# Minibinder variants against a halobacterial cyclase/dehydrase

Target, a cyclase/dehydrase from Halobacteria: MPTYYRSTVVDAPLDDVWAFHADVDGLRALTPSWSGLEIESVTGPDGERDPETLEVGTDIEMRVRPLGLLPGPAWTSRITRRERTEGEAVFRDTMIGGPLETWEHAHRFRALDGRTLISDRLDFALPPAYEGATPAVRAGLAALFAYRHHRTRTLLADQGRVSATVSAK

Starting minibinder: SDFMSEEERKNLKKEGKAVLKMIKKDPYMADRVPGVVAEALTVMLAALSPEDQKEVKEILREALKKR

Here is the predicted structure of the unmutated complex.
């Protein structure tokens, strides 16, 4: 099973980092503006449109239009796990209806004395007919997560605890 | 700007060019390329000069016309 893993330390406490990832606005902020990746809709587990929290069973309809030139694939990202303990948090999603045969993404957050370790682990597989593109997918994941980790470090370190106001309820 | 190591940047450029060659030979590859690979090509283009960006865009336009 092809895998990708990347980690970084963010100069912000776990509560702030976790609250930043609590809703769609955080996900939009981590999506490269030049990527063509679009969030078309968010539907909660009971069919609620635009829920405030990305609870287990939430579906995020995704589309990509790279460069405005390629007709891009569409898929559903399904939230499959969301847990928080005192010193750790986890957020998991899978791909439904997209071009990958397997996509299991674990977002992990661990408190480190007022800072936060973020880890992204992906287990992914292309359909057998397209396995030759696996190195390119891995390179793309490296670029995507290098960018997202950089954005998280800069946004949270520069702006402090903006997301703390949304964490309570 | 420099969110990637030099080695990663070189590898992204290499693999992006390989995918473009695949798309050129099989234009329907673009419909089968995962969204992550499409984002990788987009990131690669953001790291290229305007001249190289124009070349890549032309290759993609040509491939899309053949679909």
């Amino acid at each position: 099973m092809p895998t990708y893993y990347r980690s970084t330390v963010v100069d912000a406490p776990l509560d702030d980092v976790w609250a930043f990832h609590a809703d769609v606005d955080g996900l939009r902020a981590l999506t490269p503006s030049w990527s063509g990746l679009e969030i078309e809709s968010v539907t909660g587990p009971d069919g609620e449109r635009d829920p405030e929290t990305l609870e287990v069973g939430t579906d995020i309809e995704m589309r990509v239009r790279p460069l405005g030139l390629l007709p891009g694939p569409a898929w559903t990202s399904r939230i499959t796990r969301r847990e928080r303990t005192e010193g750790e948090a986890v957020f998991r999603d899978t791909m439904i209806g997209g071009p990958l045969e397997t996509w299991e993404h674990a977002h992990r957050f661990r408190a480190l004395d007022g800072r936060t370790l973020i880890s992204d682990r992906l287990d992914f597989a292309l359909p057998p007919a397209y396995e030759g593109a696996t190195p390119a997918v891995r390179a793309g994941l490296a670029a995507l997560f290098a960018y997202r980790h950089h954005r998280t470090r800069t946004l949270l370190a520069d702006q402090g605890r903006v997301s703390a106001t949304v964490s309570a309820k | 700007s420099d969110f990637m190591s030099e080695e990663e940047r070189k590898n992204l450029k290499k693999e992006g060019k390989a995918v473009l060659k695949m798309i050129k030979k099989d234009p329907y590859m673009a419909d089968r390329v995962p969204g992550v690979v499409a984002e990788a090509l987009t990131v690669m283009l953001a790291a290229l000069s305007p001249e190289d960006q124009k070349e890549v865009k032309e290759i993609l336009r040509e491939a899309l016309k053949k679909r």

All structures and binding effects here are computed predictions, and none is measured.

## Candidate 1: R67K

According to the structural model, R67K decreases binding. The binder's terminal arginine only grazes target P71, and lysine finds no steady partner. Binder L60 gains target L67, while binder K57 loses target L69. These small changes do not clearly explain the decline. The starting design remains the parent sequence.

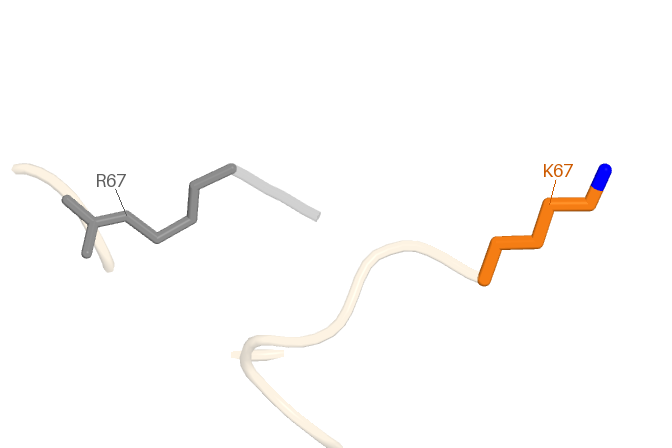
R67K, with the old side chain (gray) overlaid on the new (orange); target residues, blue in other close-ups, are too distant to appear. Only one of the repeated predictions is pictured each time, with dashes for its possible hydrogen bonds; only those that persist from model to model count as bonds in the text.

## Candidate 2: E8R

Consider E8R. Relative to the parent sequence, predicted affinity is sharply lowered. E8, in the binder's first helix, forms a salt bridge with target R6; with arginine there, the binder cannot be placed reliably. Repulsion between two positive side chains is a plausible cause. E8 stays.

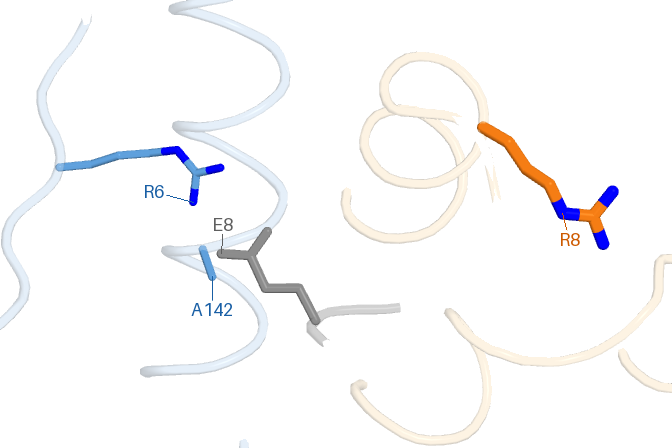
E8R superimposed on the parent's pose, beside target R6 and A142.

## Candidate 3: E8Y

The predicted effect of E8Y is that binding gets neither stronger nor weaker. Tyrosine gives up the salt bridge but hydrogen-bonds to the backbone of target A139 and A143, and rests against both and A142. Binder A30, V43 and M44 gain target P73, L144 and A136, respectively. These contacts may offset the lost charge pair. The replacement is not kept.

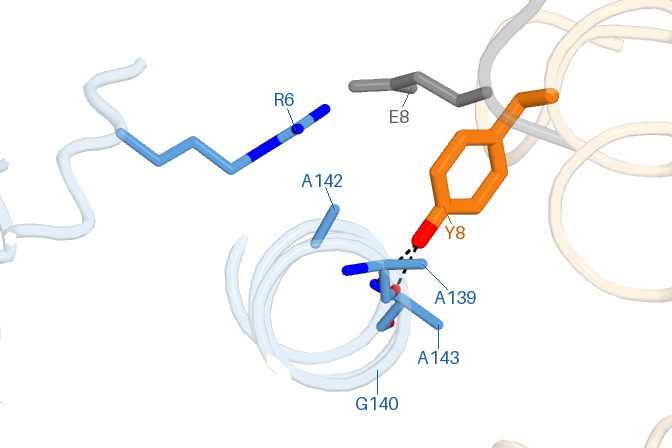
E8Y with target R6, A139, G140, A142 and A143.

## Candidate 4: E15G+E39L

In the model, E15G+E39L greatly decreases binding. Binder E15 lies along target P135, A136 and A139, whereas glycine merely brushes A136. In binder helix 2, L39 keeps target L37 but trades S35 for V64. The pose shifts, and among other changes binder V37 and V43 lose target V137 and W34. Glycine may cost both packing and helix stability, but neither replacement is isolated. Both are dropped.

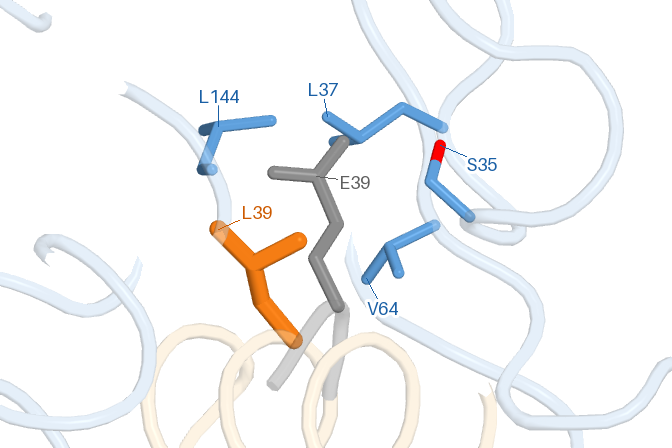
E39L with target S35, L37, V64 and L144.

## Candidate 5: M4F

With M4F, computed affinity falls far below that of the parent sequence. M4, in the binder's opening loop, sits against target A143, and the variant has no trustworthy bound arrangement. A rigid ring may not fit against this target helix as flexible methionine does. M4 stays.

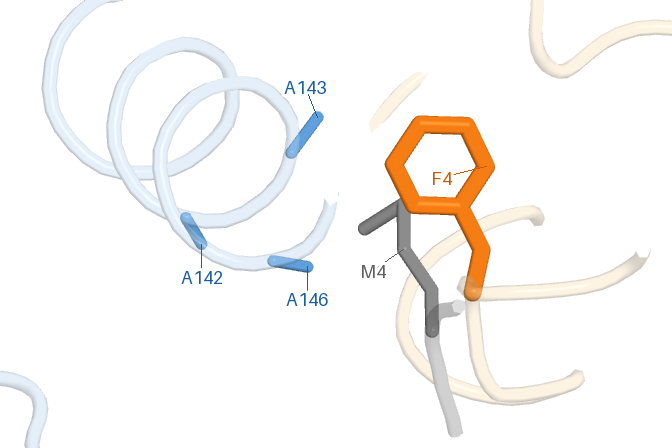
M4F near target A142, A143 and A146.

## Candidate 6: G35M+A38F

The expected result of G35M+A38F is essentially unchanged binding. In binder helix 2, M35 turns glycine's marginal approach to target V64 and W75 into packing. F38 keeps alanine's partners, target V64 and P66, and adds P73. The extra hydrophobic contact brings no evident benefit, and the pair is set aside.

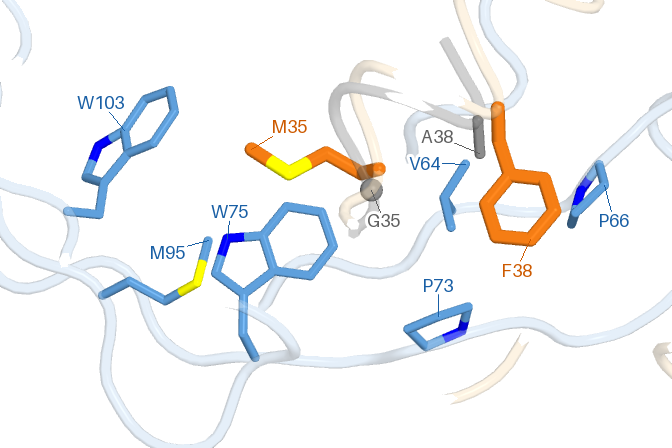
G35M+A38F with target V64, P66, P73 and W75.

## Candidate 7: E39Y+A40I

According to the model, E39Y+A40I leaves binding about the same. Binder E39 rests on target S35 and L37, while tyrosine only skims L37 and nearby hydrophobic residues. Binder position 40 exchanges target G140 for A136 and V137. A loss at one position could mask a gain at the other. Neither replacement is kept.

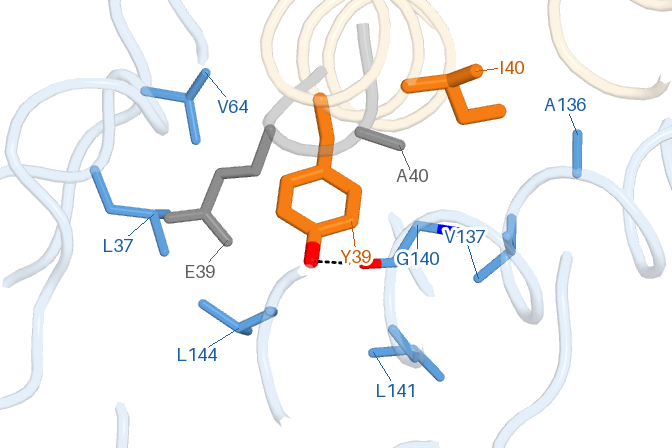
E39Y+A40I among target L37, V64, A136, V137 and G140.

## Candidate 8: G35T+L64W

Consider G35T+L64W. Predicted affinity is neither raised nor lowered. Binder T35 meets target W75 more fully than glycine does. In binder helix 3, W64 retains leucine's contact with target L70 but loses P71, so the larger ring finds no new partner. The parent sequence stands.

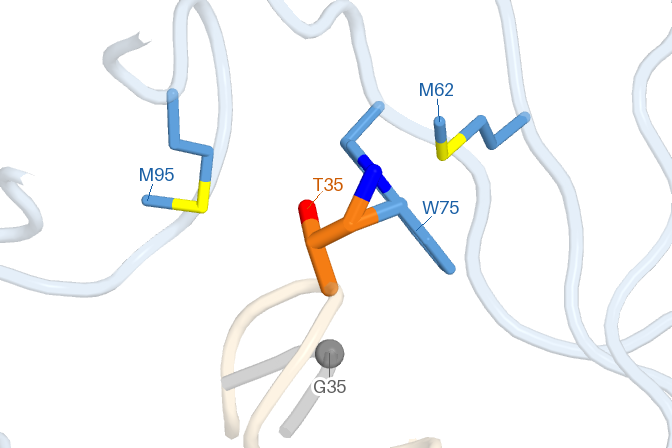
G35T, with the old binder overlaid on the new pose, near target M62, W75 and M95.

## Candidate 9: E15W

For E15W, the predicted effect is weaker binding. Tryptophan covers the same target P135, A136 and A139 as glutamate, and binder A46 gains target W34, so the contacts do not explain the decline. The ring may be too bulky for this helical surface. E15 stays.

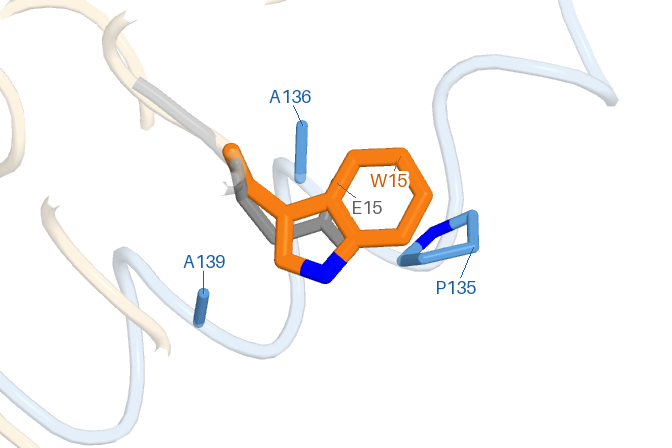
E15W against target P135, A136 and A139.

## Candidate 10: A30L

According to the structural model, A30L greatly increases binding. A30, in the loop between the binder's first two helices, has no consistent target partner, whereas leucine reaches target P66. Binder E39 also gains a hydrogen bond to target S35, and binder L41 settles against target A136. The longer nonpolar side chain may anchor the loop and help seat helix 2. A30L enters the parent sequence.

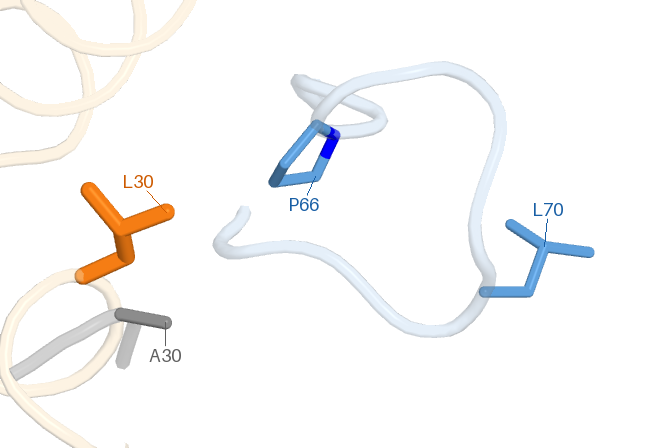
A30L with target P66 and L70.

## Candidate 11: V36G+V37A

Take V36G+V37A. Relative to the parent sequence, now carrying A30L, modelled affinity is raised. Binder V36 presses on target W75 and W103, which glycine hardly reaches. Binder position 37 moves from target L126 to W103 and V137, and binder P34 also gains W103. Removing branched side chains may let this end of helix 2 sit more comfortably, although the individual contributions are unresolved. Both replacements carry forward.

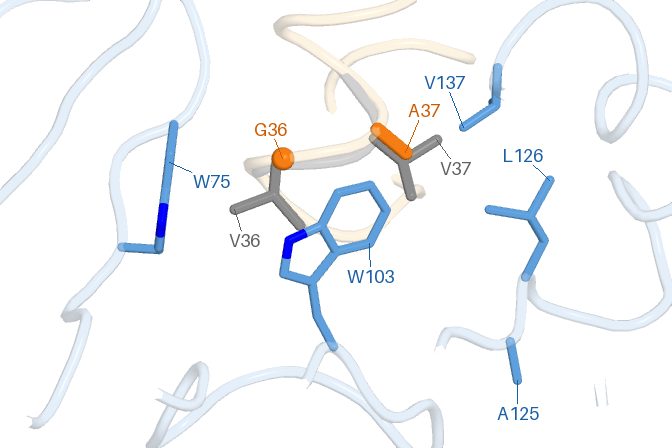
V36G+V37A with target W75, W103, L126 and V137.

## Candidate 12: G35L

G35L is expected to make binding neither stronger nor weaker. Glycine is only fleetingly near target W75 and M95; leucine engages both, along with L37, M62, R63 and V64. However, binder P34, T42 and L64 lose target M95, V64 and P71, respectively. Filling this space may largely redistribute packing. G35 stays.

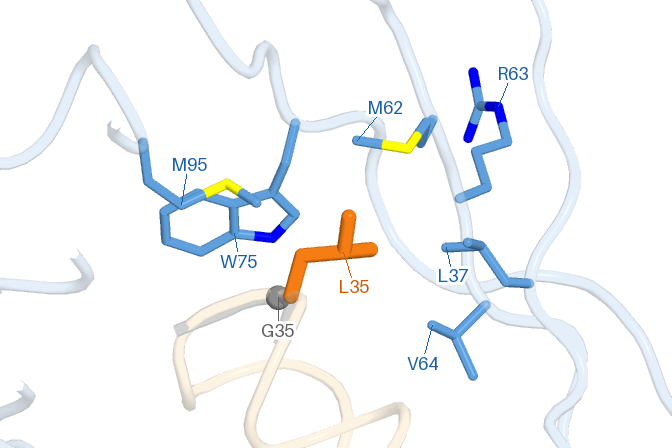
G35L among target L37, M62, R63, V64, W75 and M95.

## Candidate 13: T42F+M44L

In the model, T42F+M44L leaves binding essentially unaffected. In binder helix 2, F42 keeps target S35, V64 and P66 and adds target G36, R65 and L67. L44 matches methionine's contacts with target A136, A139 and G140. Binder L45 and Q53 lose target L67, suggesting that the ring takes over existing packing. The pair is not retained.

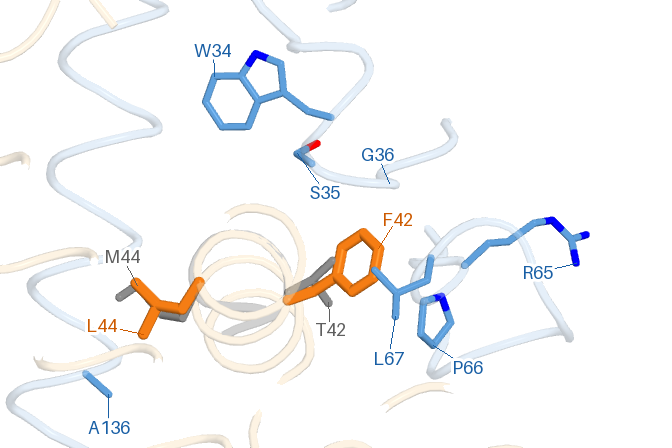
T42F+M44L with target S35, G36, R65, P66, L67 and A136.

## Candidate 14: E15Q+M29I

Consider E15Q+M29I. Computed affinity stays level with the parent sequence. Binder Q15 preserves the packing on target P135, A136 and A139 and adds a hydrogen bond to the A136 backbone. In the binder loop, I29 meets target Y130 as methionine does. Shape may matter more than charge at position 15. Neither replacement carries forward.

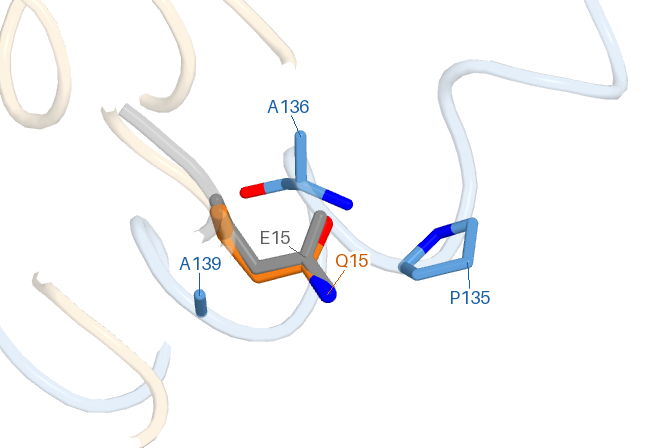
E15Q beside target P135, A136 and A139.

## Candidate 15: G36I+R61L

The expected effect of G36I+R61L is little change in binding. Unlike glycine, binder I36 nestles against target W103, L122 and L141. In binder helix 3, position 61 swaps a faint contact with target L69 for packing on L70. Position 36 apparently can accommodate a branched side chain in this setting. The parent sequence stands.

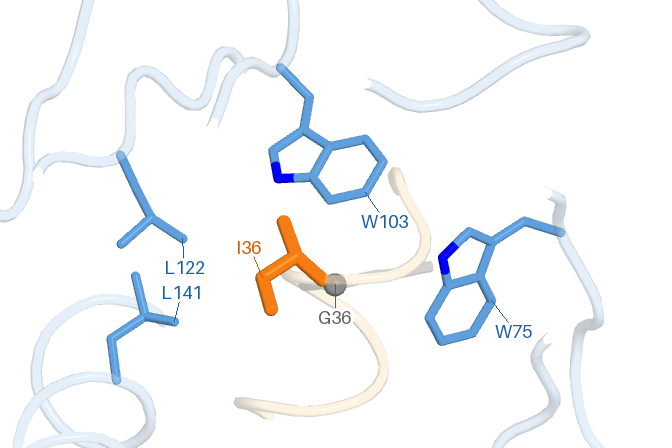
G36I with target W75, W103, L122 and L141.

## Candidate 16: M44A+L64E

According to the structural model, M44A+L64E increases binding. Binder M44 spans target A136, A139 and G140, while alanine just grazes A136. Binder L64 touches target P71, but glutamate has no lasting partner. Meanwhile, binder F3 gains target A143 and binder L12 gains target A139. Trimming position 44 may let helix 1 approach, and glutamate may suit an exposed site, but neither effect is isolated. Both replacements are kept.

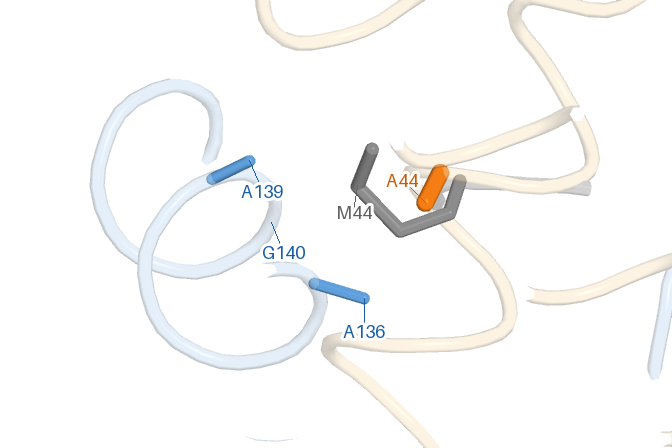
M44A with target A136, A139 and G140.

## A30L+V36G+V37A+M44A+L64E

Candidate 16 ranks best overall, with a confidently modelled interface and predicted binding far better than the starting design's.

Final sequence: SDFMSEEERKNLKKEGKAVLKMIKKDPYMLDRVPGGAAEALTVALAALSPEDQKEVKEILREAEKKR

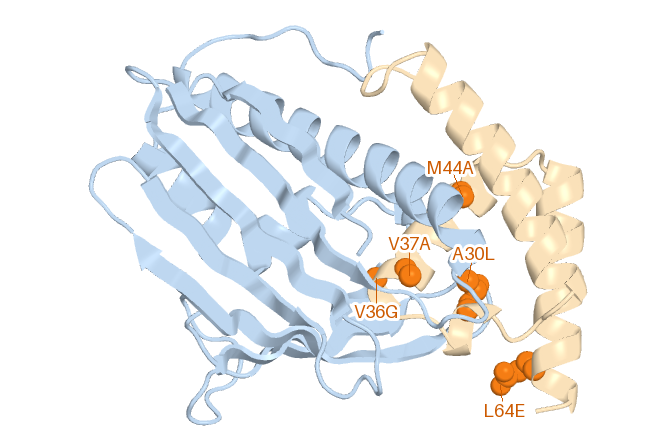
The final complex, with the target pale blue, the binder pale orange and side chains differing from the start as orange spheres.

## What the predictions favor

The predictions favor a mostly nonpolar interface with a few polar anchors. Binder F3, M4, L12 and E15 line the alanine-rich target helix spanning P135 to H150, while binder E8 pairs with target R6. Position 4 appears to prefer flexible methionine, and position 15 a side chain the size of glutamate or glutamine.

In the binder's middle loop, D26, M29, R32 and V33 surround target Y130, and P34 meets target W103. Leucine at position 30, reaching target P66, is the best-supported single replacement.

On binder helix 2, E39 bonds to target S35 and R148, and binder A40, L41 and V43 supply hydrophobic packing. Small residues at 36, 37 and 44 are favored within the pairs tried, though 36 also accepts isoleucine alongside R61L. Helix 3 rests on target L67 and L69, and binder position 64 need not be hydrophobic.

The predictions disfavor arginine at 8, phenylalanine at 4, tryptophan at 15, lysine at 67 and the combination E15G+E39L. Bulk at 35, 38 or 42 adds contacts without improving predicted binding in these candidates, so a fuller interface is not necessarily a better one.